# Design review: a nanobody against a GmrSD domain protein

The target was a bacterial GmrSD restriction endonucleases C-terminal domain-containing protein.

Target sequence: MEKFFNDDDWNYEIDLDEDCQSTRQELLILTSREPVKFTNPRNCVVRSGMWLDEYTGDEFKIANKMDIDHIIPRLYAHSHGGDAWPAQKKTQFSNDPINLVLTGRKETRKKNQKGPARYLPREEFICEYVALWKIIAERYNLDMHQRDKNIISKRLTTCQSNTD

Starting nanobody sequence: QVQLQESGGGLVQAGGSLRLSCAASEHNSDINITGWFRQAPGKEREFVAAINNSGRTRYYADSVKGRFTISRDNAKRTQYLQMSSLKPEDTAVYYCAATARKSFPGASLFYNYWGQGTQVTVSS

Here is the predicted structure of the unmutated complex.
């Protein structure tokens, strides 16, 4: 039986390592193609850099134009076994860099909480996207809807027949 | 599911050469980048080198560029790190790693699979 989704357990806007940089700021620094510039001298909040939105192919130079998207969405995970996790595992999942992508606000709304059967990114990222769904689900021992399993399997077969 | 096993570490004098190998237990089409990280005592794990599936794109940390060469042999499911002109500051445990990501080869947090490490010691 599925329990209520509690936002506090799935929080990803906390400073887990207490270095003044939230998970979002750490991801912005980690994925910028150029050195980032900060809003203040303490280097806690990223203002600008150079990011490729892997879902759309768009480039961004201003950090506040992008949101974190969870490759496996938090509500999807909650509905497929994550509701039974201890709070620490829910937080780990929500902040795990392998599960995070920076993308434009419109795309996060389009994807929402959907699995791969109902949302896929641009063609150039599909192989990586479905591989990540498989690997993250294995890492966290998550179940998936059968339609999503089927799409992942089908797309990975196509990816194997195409090399770099 | 994929297991990575490093080999080829050891003791070598400064200026010498060493080749590390990383063997994968099985083929995994989900992996897009394999690479090497190293960790010296009391320091954070740092990126060394990485290579994509085709072997065409290779990445190197600035500190090893020109001295280290990464390569792969897909038939053996093995990748190699050829280290030359070794310096005492190259002393570390070297870890093989692999990721499903196609970008950010230097970001250890994006790597899904890790080996257990092999010690490289470069004496003065």
């Amino acid at each position: 039986m599925e329990k209520f989704f509690n936002d506090d357990d799935w929080n990803y806007e906390i400073d887990l390592d207490e270095d003044c940089q939230s998970t979002r700021q750490e991801l912005l620094i980690l994925t910028s193609r150029e050195p980032v510039k900060f809003t203040n001298p303490r280097n806690c909040v990223v203002r600008s850099g150079m990011w490729l939105d892997e879902y759309t192919g768009d480039e961004f130079k201003i950090a506040n134009k992008m949101d974190i998207d969870h490759i496996i969405p938090r509500l999807y995970a909650h509905s497929h076994g994550g509701d039974a996790w201890p709070a620490q595992k829910k937080t780990q999942f929500s902040n795990d860099p392998i599960n995070l992508v920076l993308t434009g606000r419109k795309e996060t709304r389009k994807k929402n909480q959907k699995g791969p059967a109902r949302y896929l990114p641009r063609e150039e990222f599909i192989c990586e996207y479905v591989a990540l769904w498989k690997i993250i689900a294995e890492r966290y021992n998550l179940d998936m809807h059968q339609r999503d399993k089927n799409i992942i399997s089908k797309r990975l077969t196509t990816c194997q027949s195409n090399t770099d | 599911q994929v297991q990575l096993q490093e080999s080829g570490g050891g003791l070598v004098q400064a200026g010498g050469s060493l080749r590390l190998s990383c063997a994968a237990s099985e083929h995994n089409s989900d992996i897009n980048i394999t690479g090497w990280f190293r960790q010296a005592p009391g320091k954070e794990r740092e990126f060394v080198a990485a290579i994509n599936n085709s072997g065409r794109t290779r990445y190197y940390a600035d500190s090893v560029k020109g001295r280290f060469t990464i390569s792969r042999d897909n038939a053996k499911r093995t990748q190699y790190l050829q280290m030359s002109s070794l310096k005492p500051e190259d002393t570390a445990v070297y870890y093989c790693a692999a990721t499903a990501r196609k970008s950010f080869p230097g970001a250890s947090l994006f790597y899904n699979y890790w080996g257990q490490g092999t010690q490289v010691t470069v004496s003065s």

All structures and outcomes here were computed rather than measured, and real binding may differ.

## 1. Asn112Asp

The first round placed aspartate at the binder's CDR3 residue Asn112 (numbered sequentially along each chain), which lay against the target's Ile135. Introduced into this binder, Asn112Asp was a large predicted setback relative to the starting reference. The variant could not be placed reliably on the target. Since the side chains are similar in shape, the likely cause was a charge beside hydrophobic Ile135.

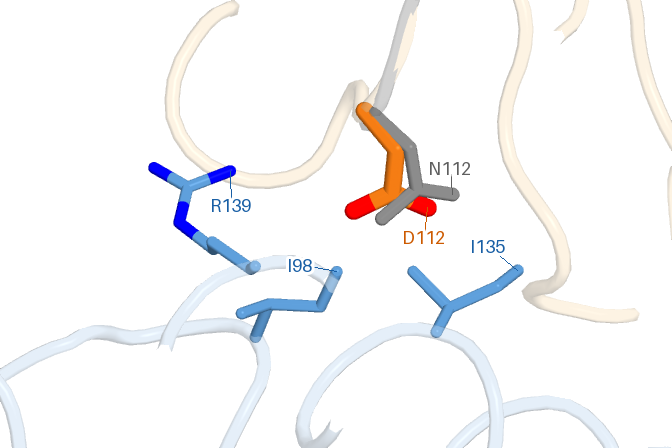
Asn112Asp overlaid on the reference pose, with the old side chain gray, the new one orange, and target Ile98, Ile135 and Arg139 blue. In every panel, a dashed line is a polar contact in that particular model; the text follows the consensus of the predictions, so the two can differ.

## 2. Ser29Asp

In CDR1, Ser29 touched and hydrogen-bonded to the target's Gln160. The Ser29Asp variant's predicted affinity sank below the reference. Aspartate kept those interactions, and the binder's Leu109 even gained contact with target Leu30, so the contacts did not explain the decline.

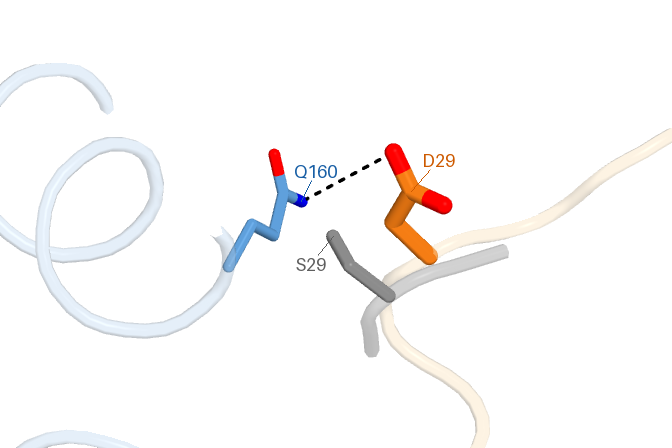
Ser29Asp beside target Gln160.

## 3. Phe104Gly

Phe104 in CDR3 rested against Thr31, on a target helix. Phe104Gly was notable for sharply impairing predicted binding. No dependable binding geometry emerged. Removing the ring probably cost packing, and glycine may also have loosened the loop.

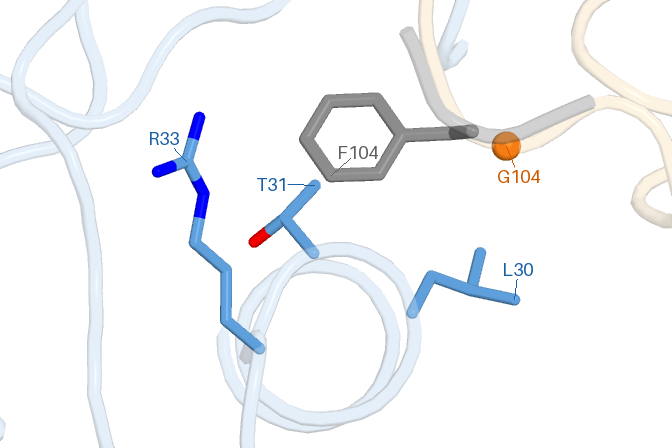
Phe104Gly with target Leu30, Thr31 and Arg33.

## 4. Leu109Tyr

The CDR3 residue Leu109 contacted Pro97 in a target loop. In a word, the prediction for Leu109Tyr was worse. Tyrosine kept Pro97 and also reached target Leu30, so lost contact was not the explanation. The larger, more polar ring may have suited this nonpolar patch less well.

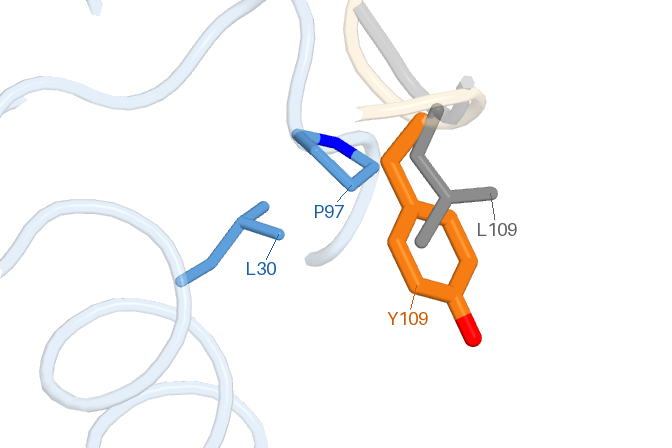
Leu109Tyr with target Leu30 and Pro97.

## 5. Phe104Asp

This round returned to Phe104, the binder's ring against target Thr31. After Phe104Asp, modelled binding deteriorated severely, leaving no trustworthy placement. Together with the glycine result, this suggested that the site depended on a bulky, nonpolar side chain.

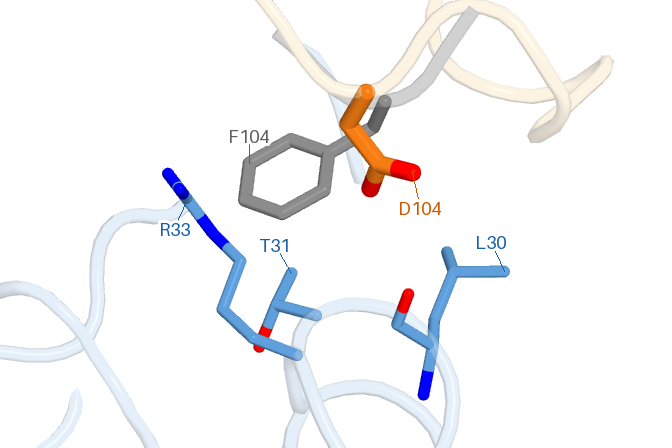
Phe104Asp overlaid on the reference pose, near target Leu30, Thr31 and Arg33.

## 6. Ser103Phe

Ser103 in CDR3 hydrogen-bonded to Glu54 in a target loop. In this binder, Ser103Phe was a major setback for predicted binding. The modelled complex became uncertain, plausibly because the phenyl ring could not replace the hydrogen bond and needed far more room.

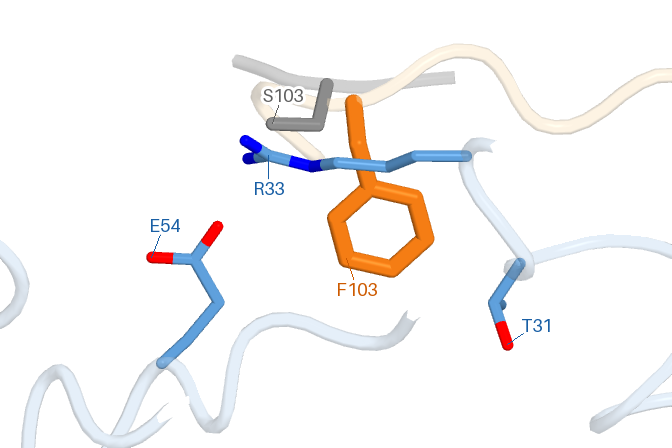
Ser103Phe with target Thr31, Arg33 and Glu54.

## 7. Lys102Arg

Lys102 in CDR3 lay against the target's Glu128 and shared a backbone hydrogen bond with it. The Lys102Arg variant's expected affinity rose above the reference. Arginine preserved those interactions, while the binder's Asn112 gained a backbone hydrogen bond with target Arg139. Arginine's broader charged group may have suited the acidic Glu128 better. This variant became the reference.

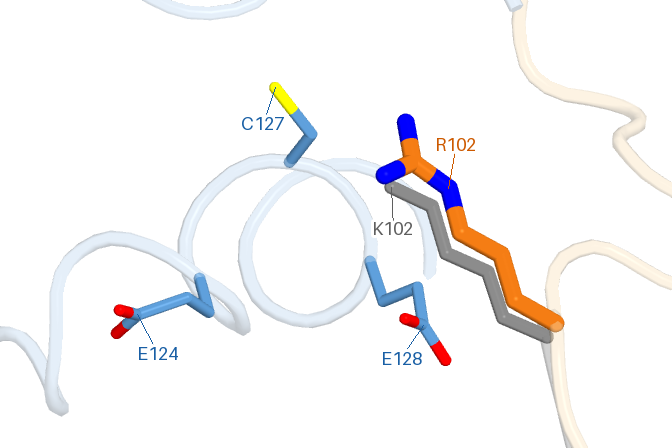
Lys102Arg with target Glu124, Cys127 and Glu128.

## 8. Ser29Asp

Ser29Asp recurred, now alongside Arg102, at the CDR1 serine bonded to target Gln160. The repeat was worth noting because it again impaired predicted binding. This time aspartate held no consistent contact. The binder also lost Asp30's contact with target Ala131 and Asn112's bond to target Arg139. In both rounds, another negative charge next to Asp30 may have been unfavorable.

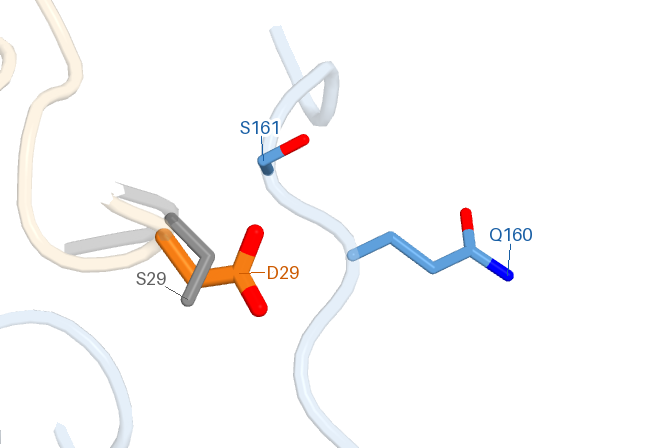
Ser29Asp with target Gln160 and Ser161.

## 9. Asn53Tyr

Asn53 in CDR2 only grazed Asp164, the last residue of the target chain. Put briefly, the computed verdict on Asn53Tyr was much worse. No credible binding arrangement remained. So faint an original contact did not explain this, although the larger ring may have disturbed CDR2.

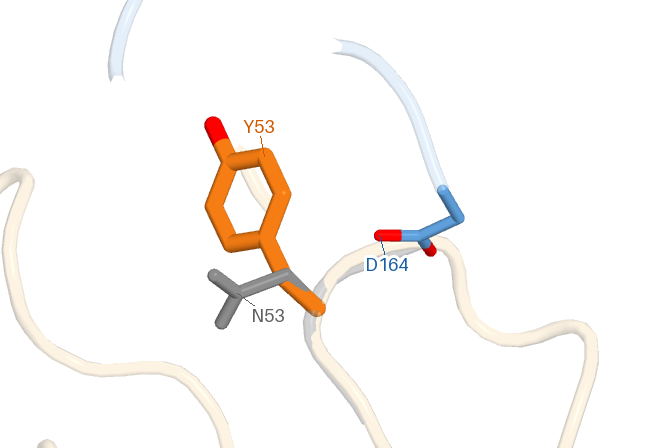
Asn53Tyr overlaid on the reference pose, near target Asp164.

## 10. Ala100Gly

Ala100 in CDR3 sat against Leu132 on a target helix. Predicted binding after Ala100Gly deteriorated greatly, and the binder's position became unreliable. The missing methyl group had probably supplied close hydrophobic packing, restraint on the backbone, or both.

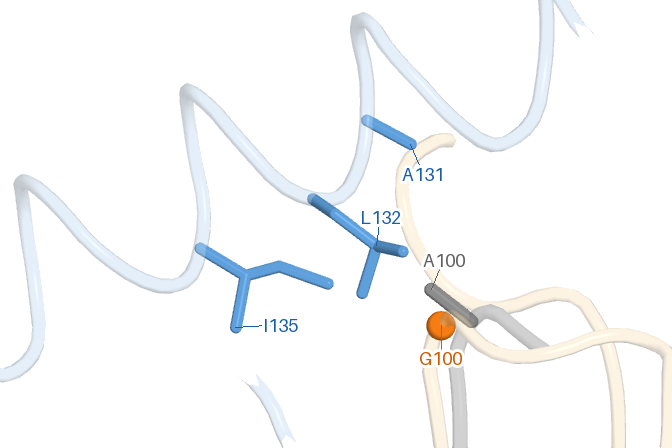
Ala100Gly with target Ala131, Leu132 and Ile135.

## 11. Asp30Tyr

Asp30 in CDR1 touched the target's Ala131 and Leu156 and formed a salt bridge with its Lys134. Introduced into the reference, Asp30Tyr was an improvement for predicted binding. Tyrosine lay across target Ala131, Lys134, Ile135 and Leu156, although the binder's Ala100 lost contact with target Leu132. Covering this largely nonpolar helical surface apparently outweighed losing the salt bridge. The substitution was carried forward with Arg102.

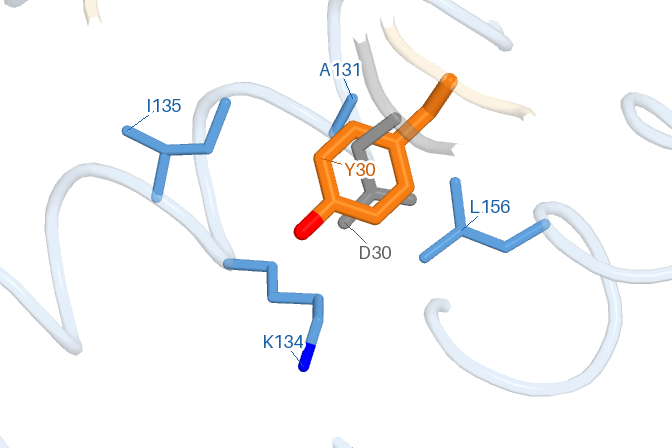
Asp30Tyr with target Ala131, Lys134, Ile135 and Leu156.

## 12. Asn112Ala

In the updated reference, CDR3's Asn112 still leaned on target Ile135. The Asn112Ala variant's modelled affinity climbed above the reference. Alanine only brushed target Ile98, Ile135 and Arg139, but the binder's Ala100 regained target Leu132. Given the aspartate result, a small nonpolar residue probably let the loop settle where polarity, and especially negative charge, was costly. Ala112 joined the reference.

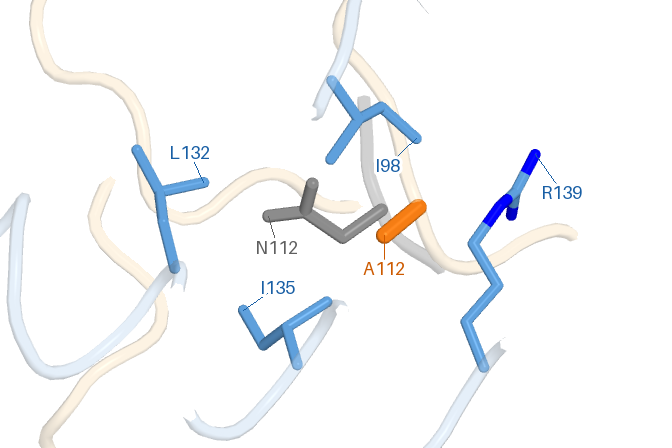
Asn112Ala with target Ile98, Leu132, Ile135 and Arg139.

## 13. Arg102Trp

By now, Arg102 in CDR3 engaged target Glu128 through a salt bridge as well as packing and a backbone hydrogen bond. Arg102Trp deserved attention because it badly impaired predicted binding. It gave no convincing complex. Lysine and arginine both offered a flexible, positive partner for Glu128, which the rigid, neutral indole presumably could not replace.

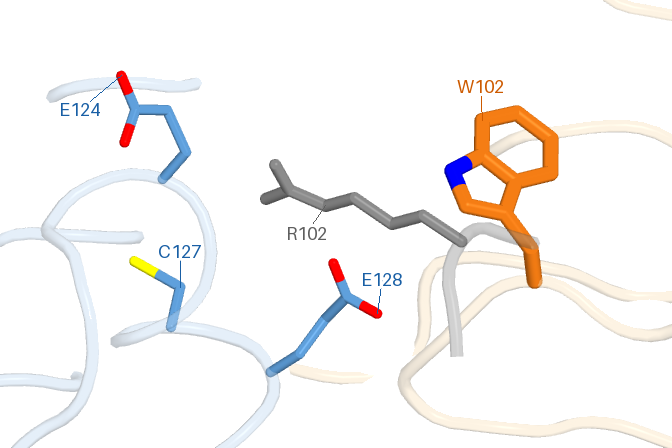
Arg102Trp overlaid on the reference pose, near target Glu124, Cys127 and Glu128.

## 14. Arg101Ile

Arg101 in CDR3 hydrogen-bonded to the target backbone at Pro97, Ile98 and Leu100, and touched target Leu132. In a word, the prediction for Arg101Ile was neutral. Isoleucine gave up those bonds and nestled against Ile98 and Leu132. Elsewhere, the binder's Asn52 and Ser54 gained hydrogen bonds to target Asp164, while its Arg102 lost packing against target Glu128. Gains and losses seemed roughly to cancel, and the reference kept arginine.

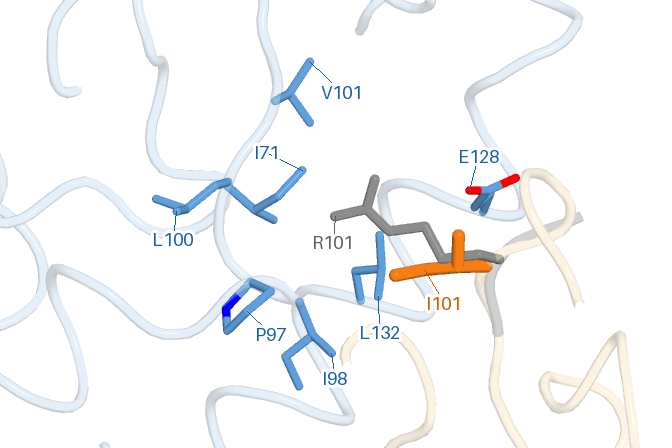
Arg101Ile with target residues including Pro97, Ile98, Leu100 and Leu132.

## 15. Tyr113Glu

Tyr113 in CDR3 rested on the target's Ile135 and hydrogen-bonded to its Glu138. After Tyr113Glu, computed binding deteriorated. Glutamate made no lasting target contact, probably because it lacked the ring to cover Ile135 and was repelled by Glu138. Tyrosine was retained.

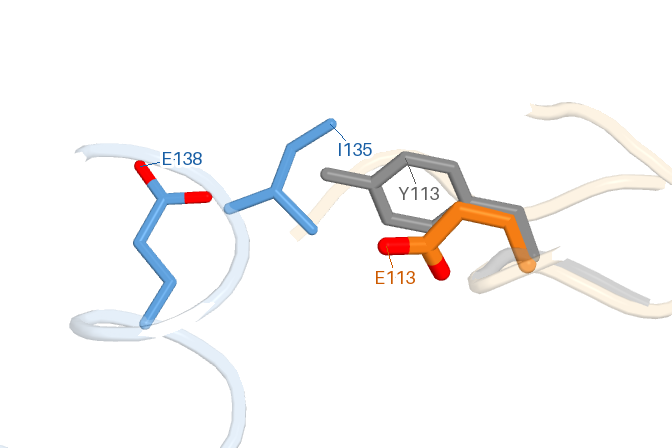
Tyr113Glu with target Ile135 and Glu138.

## The resulting design

The best design combined Asp30Tyr, Lys102Arg and Asn112Ala. It was predicted to bind far better than the starting nanobody, with a confidently modelled interface.

Final sequence: QVQLQESGGGLVQAGGSLRLSCAASEHNSYINITGWFRQAPGKEREFVAAINNSGRTRYYADSVKGRFTISRDNAKRTQYLQMSSLKPEDTAVYYCAATARRSFPGASLFYAYWGQGTQVTVSS

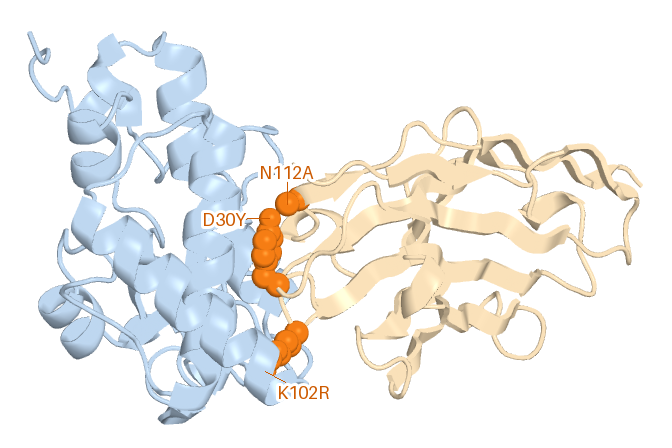
The whole final complex, with the target pale blue, the binder pale orange, and the side chains changed from the start as orange spheres.

## What the predictions favored

CDR3 carried most of the modelled interface, with help from CDR1. Along the target's helical surface from Glu128 to Arg139, the predictions favored a positive residue at binder position 102, preferably arginine, and tyrosines at 30 and 113 to cover the area around target Ile135. They also favored small nonpolar residues nearby: alanine over glycine at 100, and over asparagine or aspartate at 112.

Against the target patch of Leu27, Leu30, Thr31 and Pro97, the favored binder presented hydrophobic Phe104, Ala107, Leu109 and Phe110, although 107 and 110 were never varied. Serine was preferred at 29, facing target Gln160, and at 103, even though the latter's bond to target Glu54 was not among the final contacts. Binder position 101 accepted either arginine's hydrogen bonds or isoleucine's packing.

The predictions argued against acidic residues at binder positions 29, 104, 112 and 113, glycine at 100 or 104, and the aromatic replacements tried at 53, 102, 103 and 109. Extra contact alone was a poor guide: an added ring helped only at position 30, where it replaced a charge over a mostly hydrophobic surface.